The target is the thiamine biosynthesis protein ThiS from Planctomycetota.

Target sequence: MRITVNGEDREVDEPTTVAALLDALGVPRKAVAVEINRELVPRSQHEAHRLAEGDALEIVTLVGGG

Starting minibinder sequence: SPPVYEDDEEAKNVAASYFILVVQAKERGDEAKVRRYEEALRELVAQDPDFYRRIMEEIMREFPDQPRLVEVIREFMAAQ

Folding the sequences together gives this model.
């Protein structure tokens, strides 16, 4: 399926969840924020939230941790 | 209207997420996003100001190695 991540197009395998995408991107699950289609997806929902064709994701993690 | 969170941990996760989004929006100079995320935070805090003051203090203690996050939270709290 095709989604966007931080404004860039990306193909991902189906089915996938927010948590699975973060793992594939190498994003730590701590200090991360996710919006999908301008709506916040809280960290507690990352494991269960399934991605859909055309989803627009904003993924933010804080750098500076070692 | 913003949802009411029955779980303190969920409330903390939501508030922390908005503050993380504010940090990046400020770094990018995206003032529209800053306003949007801070308005969401103001709406959450207005539901229970004493509770969310405690939540914001907990977030700052949870991320001692994130000075930008702590700075953004402190500035937000001072403006309330």

Every structure and effect described here comes from a computational prediction, and none is measured.

Does the binder bind the target better with V14->F/Y18->W/R28->Q?

Prediction: No, far worse than the starting design, which is the reference until a mutant improves on it. On the binder's first helix, F14 still lies against target L40 and P42, and W18 against L40, so the larger rings find no new partners. Neutral Q28 gives up the salt bridge to target E58. Either the bulk or the lost charge could be responsible.

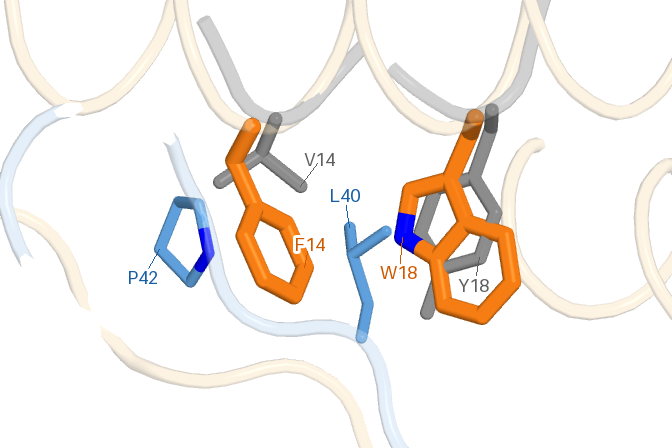
V14->F and Y18->W beside target L40 and P42, with old side chains gray, new ones orange and target residues blue. Only one of the repeated predictions is pictured each time, with dashes for its possible hydrogen bonds; a bond that most other predictions lack is treated as absent in the text.

Is D8->P/E10->I/E75->A likely to be harmful to binding?

Prediction: Yes, likely harmful. Isoleucine cannot keep the hydrogen bond from binder E10 to target S44, and binder K33 loses its salt bridge to target E58. Positions 8 and 75 have no stable target contact, though proline may disturb the first helix.

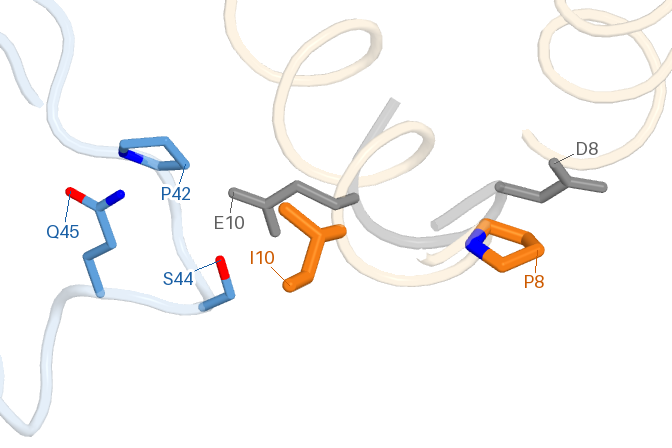
E10->I and D8->P, with target P42, S44 and Q45.

Should I expect Q24->R/R28->H/K33->T to boost binding?

Prediction: No, expect a decline. Binder R24 keeps the contact with target V60 and adds a salt bridge to E58, but positions 28 and 33 lose theirs to that glutamate. Binder V14 also slips off target L40. The new pairing apparently fails to cover these losses.

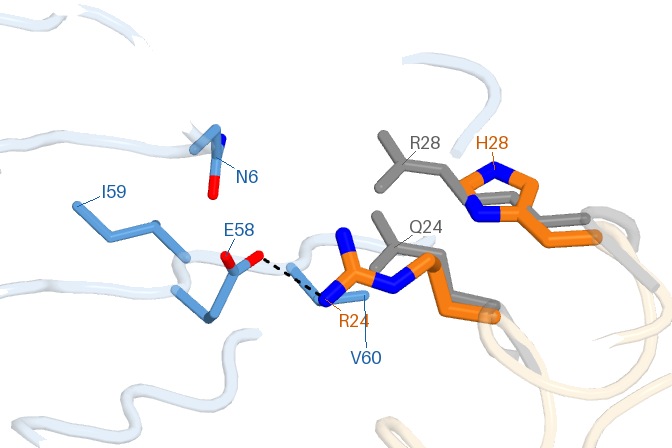
Q24->R and R28->H, with target E58 and V60.

Does E10->K/R36->I/Q66->L strengthen, weaken or preserve binding?

Prediction: It weakens binding, by this estimate. In the binder's second helix, I36 forfeits arginine's salt bridge to target E35 and its contact with R38. Binder K10 only grazes target S44, while L66, in a loop, stays against target L62. The lost polar pairings are a plausible cause.

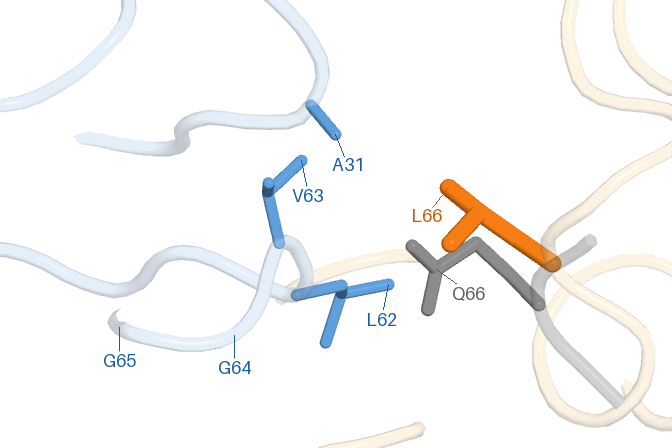
Q66->L, with target A31, L62 and V63.

For E9->D/E10->K/I20->W, in which direction does binding move, if any?

Prediction: Steeply downward. Binder I20, on the first helix, nestles among target A31, V32, A33, V60 and L62. Tryptophan keeps only V60 and L62, the binder shifts, and its N13 loses a hydrogen bond to target R43. The ring is probably too large for this nonpolar patch, although the other replacements, both out of contact, may contribute.

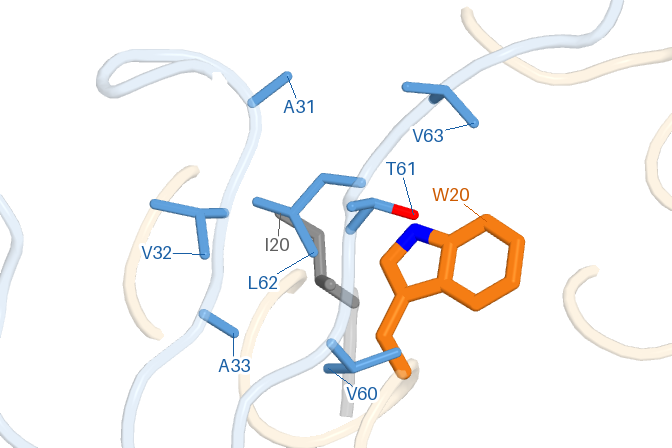
I20->W, with target A31, V32, A33, V60 and L62.

Could you tell me whether E10->R/N13->F/L21->I improves affinity?

Prediction: No, modelled affinity drops sharply. In the reference, binder E10 and N13 hydrogen-bond to target S44 and R43, and L21 rests on target A33, E35 and V60. The mutant cannot be placed reliably on the target, so its contacts offer no explanation.

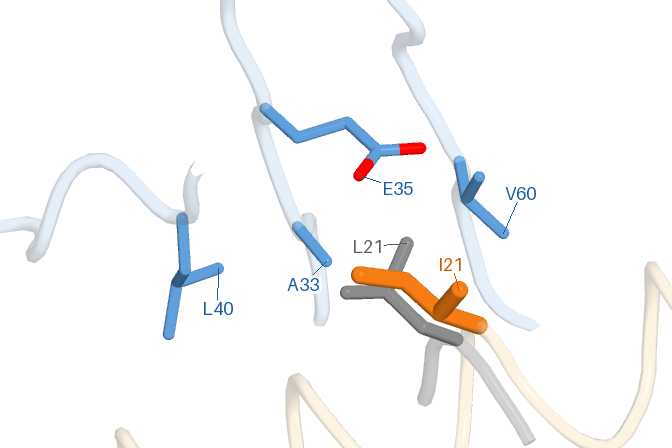
L21->I, with target A33, E35, L40 and V60.

Does the binder bind better with V14->Y/Y18->L/I20->S?

Prediction: No, much worse. Small, polar S20 retains only target L62 from isoleucine's patch. Binder Y14 loses target P42, and L18 loses target L40. New contacts from binder Q24 to target E58 and binder Q66 to target V63 seem too little to offset the missing nonpolar packing.

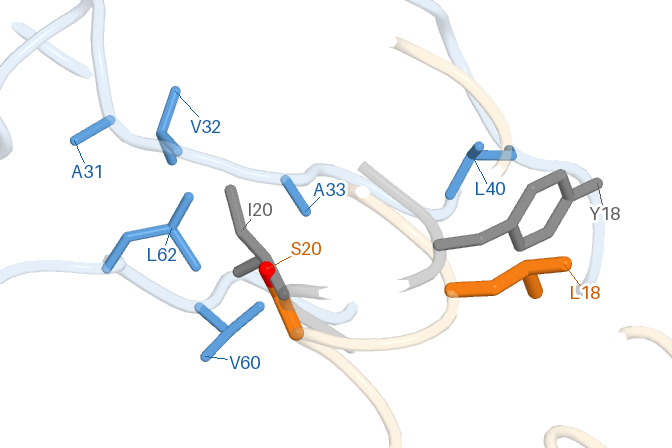
I20->S and Y18->L, with target A33, L40, V60 and L62.

Is E10->I/Y18->L/D50->E likely to harm binding?

Prediction: Yes, likely very harmful. Binder position 10 loses its hydrogen bond to target S44, and binder K33 its bridge to target E58. L18 still reaches target L40, and position 50 stays outside the interface. These contacts do not readily explain so large a fall.

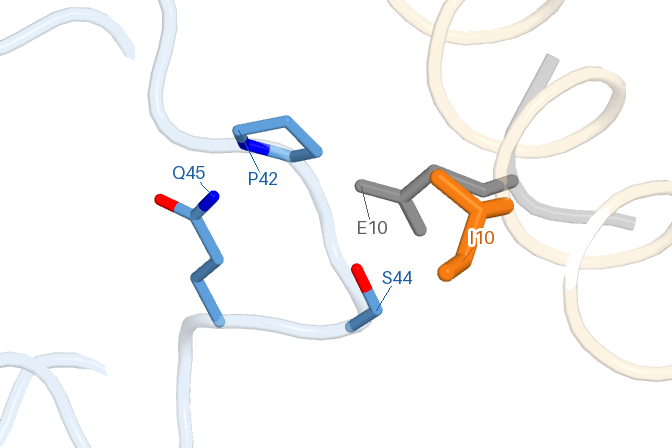
E10->I, with target P42, S44 and Q45.

Should I expect a boost in binding from S17->G/E39->S/P49->R?

Prediction: Yes, a boost is likely, and this mutant becomes the reference. Binder S17, on the first helix, presses against target L40, whereas glycine only brushes A33 and L40. Removing the side chain may let the helix sit more comfortably, but S39 and R49, though outside the interface, could also help. The gain comes even though binder E10 loses its hydrogen bond to target S44.

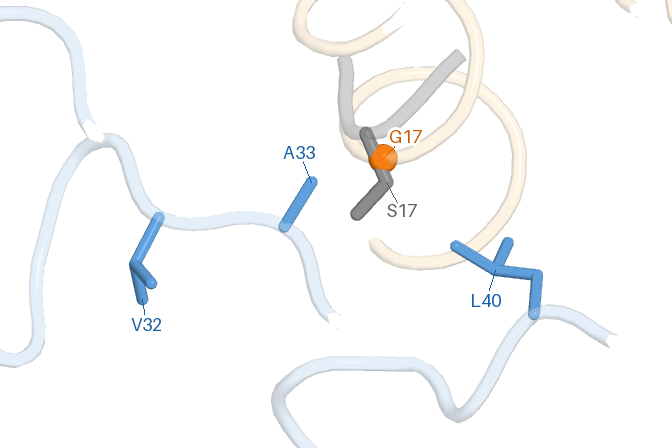
S17->G, with target V32, A33 and L40.

What is your best estimate: does D7->E/F51->R/M77->R strengthen, weaken or preserve binding?

Prediction: It strengthens binding, by this estimate, and these replacements join the reference. None of the positions contacts the target steadily, before or after, although binder N13 now leans on target S44. The effect may be indirect, since the contacts reveal little about its cause.

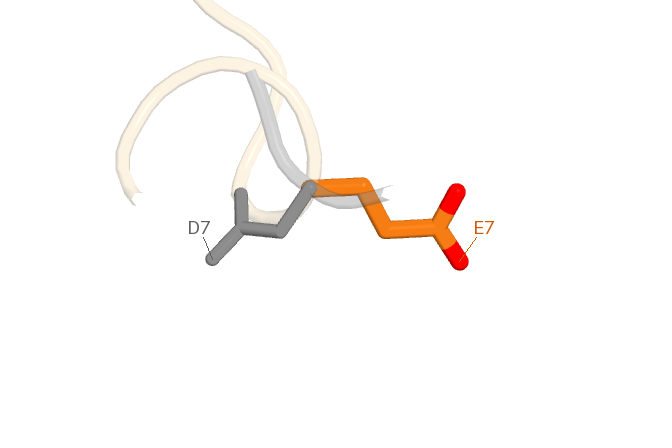
D7->E, with no target residue near enough to draw.

Which way, if any, does binding change with N13->H/G17->W/F63->D?

Prediction: Sharply downward, with no dependable bound arrangement. In the reference, binder N13 hydrogen-bonds to target R43, and the binder's loop residue F63 lies on target K30 and A31. Tryptophan may not fit where G17 approaches target A33 and L40, but any of the replacements could be at fault.

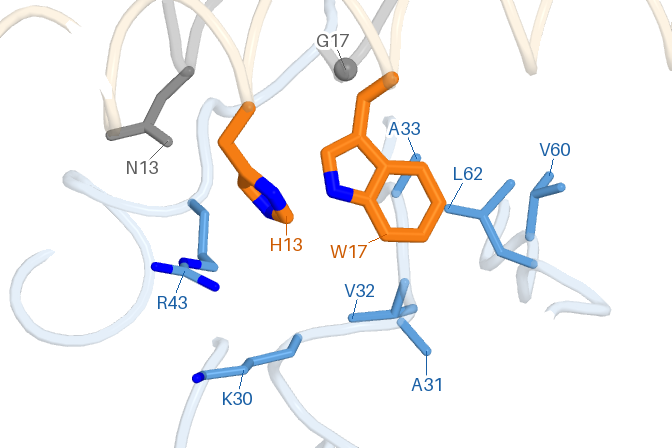
G17->W and N13->H, with target A31, V32, A33 and R43.

Would you say that G17->S/L21->N/R36->F improves affinity?

Prediction: No, computed affinity falls greatly. Restored S17 meets target L40 again, but polar N21 only skims target A33, E35 and V60, where leucine sits snugly. Binder F36 cannot form the salt bridge to target E35. All three replacements may contribute.

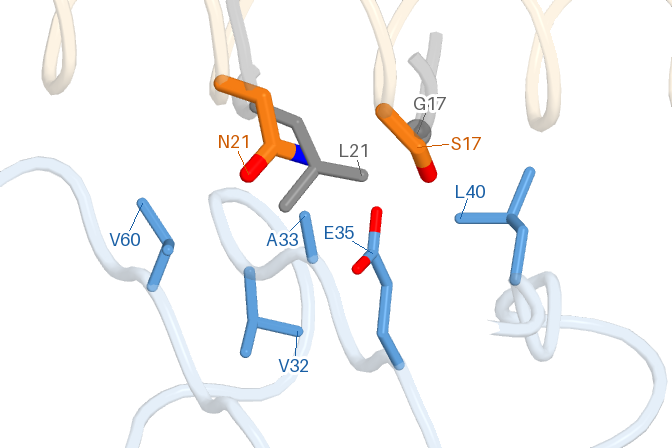
L21->N and G17->S, with target A33, E35, L40 and V60.

Is binding better with F63->D/Q66->R/L69->I?

Prediction: No, worse. In the binder's loop, D63 leaves target K30 and A31, while R66 moves from target L62 to A31. I69, on the fourth helix, hardly reaches L62. Binder E62 also loses its backbone hydrogen bond to target K30 and its salt bridge to R43, suggesting that the loop helps position it.

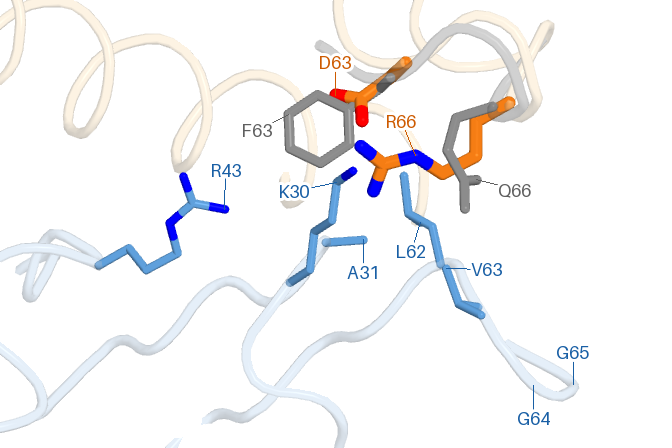
Q66->R and F63->D, with target K30, A31, R43 and L62.

Is N13->W/Y18->W/I20->Y likely to hurt binding?

Prediction: Yes, likely by a wide margin. Binder Y20, like tryptophan earlier, keeps only target V60 and L62, again suggesting a poor fit for large rings. W18 stays on target L40, but W13 loses the hydrogen bond to target R43. Binder E62 and F63 also part from target K30, and a regained bridge from binder K33 to target E58 does not rescue the mutant.

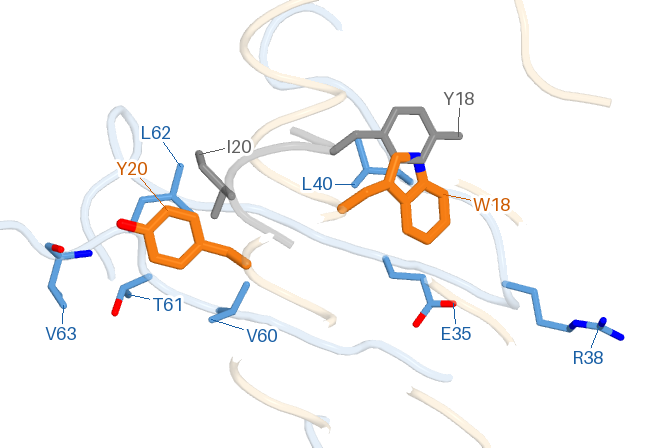
I20->Y and Y18->W, with target L40, V60 and L62.

Should I expect L21->M/R36->Y/R68->W to boost binding?

Prediction: No, expect a large decline. Binder M21 extends its reach to target V34 and L40, and W68 grazes target V63. However, Y36 loses the salt bridge to target E35, and binder Y37 no longer rests against that glutamate. Binder K33 pairs with E35 instead, perhaps an inadequate substitute. Wider contact at one position need not improve the whole interface.

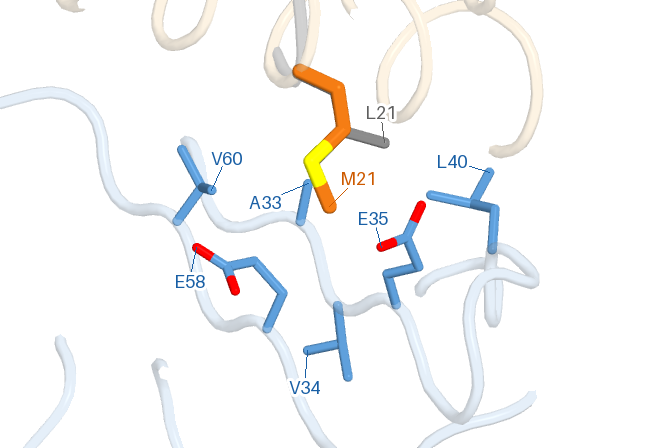
L21->M, with target A33, V34, E35, L40 and V60.

By your estimate, does L21->R/E62->D/F63->W strengthen, weaken or preserve binding?

Prediction: It is expected to weaken binding severely, and no trustworthy complex emerges. Arginine puts a charge where binder L21 meets nonpolar target A33 and V60, which may be costly even with target E35 nearby. The other replacements alter binder residues that hold target K30, so the cause stays uncertain.

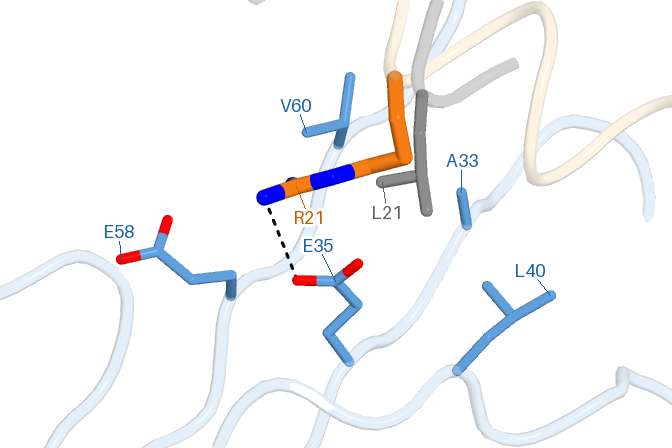
L21->R, with target A33, E35 and V60.

For E10->S/V23->L/R68->Y, what is the direction of any change in binding?

Prediction: Downward. Though larger than valine, L23 on the binder's first helix makes only faint contact with target L62. Position 10 grazes target S44 either way, and position 68 stays out of contact. A poorer fit at L62 is a possible cause.

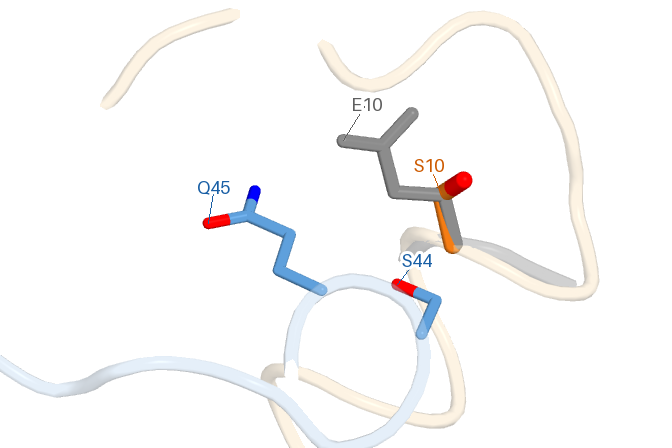
E10->S, with target S44 and Q45.

The best design overall carries S17->G/E39->S/P49->R and D7->E/F51->R/M77->R. It is predicted to bind better than the starting design, with a confidently modelled interface.

Final sequence: SPPVYEEDEEAKNVAAGYFILVVQAKERGDEAKVRRYESALRELVAQDRDRYRRIMEEIMREFPDQPRLVEVIREFRAAQ

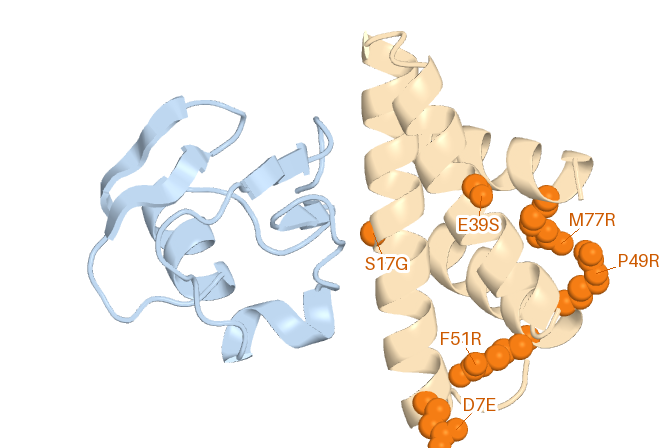
The final complex, with the target pale blue, the binder pale orange and side chains that differ from the start as orange spheres.

The predictions favor a binder that covers the target's nonpolar surface around A31, A33, V60 and L62 with medium-sized aliphatic side chains: I20, L21, V23 and L69. Binder V14 and Y18 cover target P42 and L40, with little bulk between them at position 17, and aromatic F63 lies on target K30 and A31. Around this core, they favor matched polar partners: binder R36 and Y37 for target E35, and binder N13 and E62 for target R43.

Because the replacements come in groups, each lesson about a single position is an inference. With that caution, the predictions argue against large rings at binder positions 13, 14, 17 and 20, polar or charged side chains at 20 and 21, aspartate at 63, and giving up the positive charge at 36.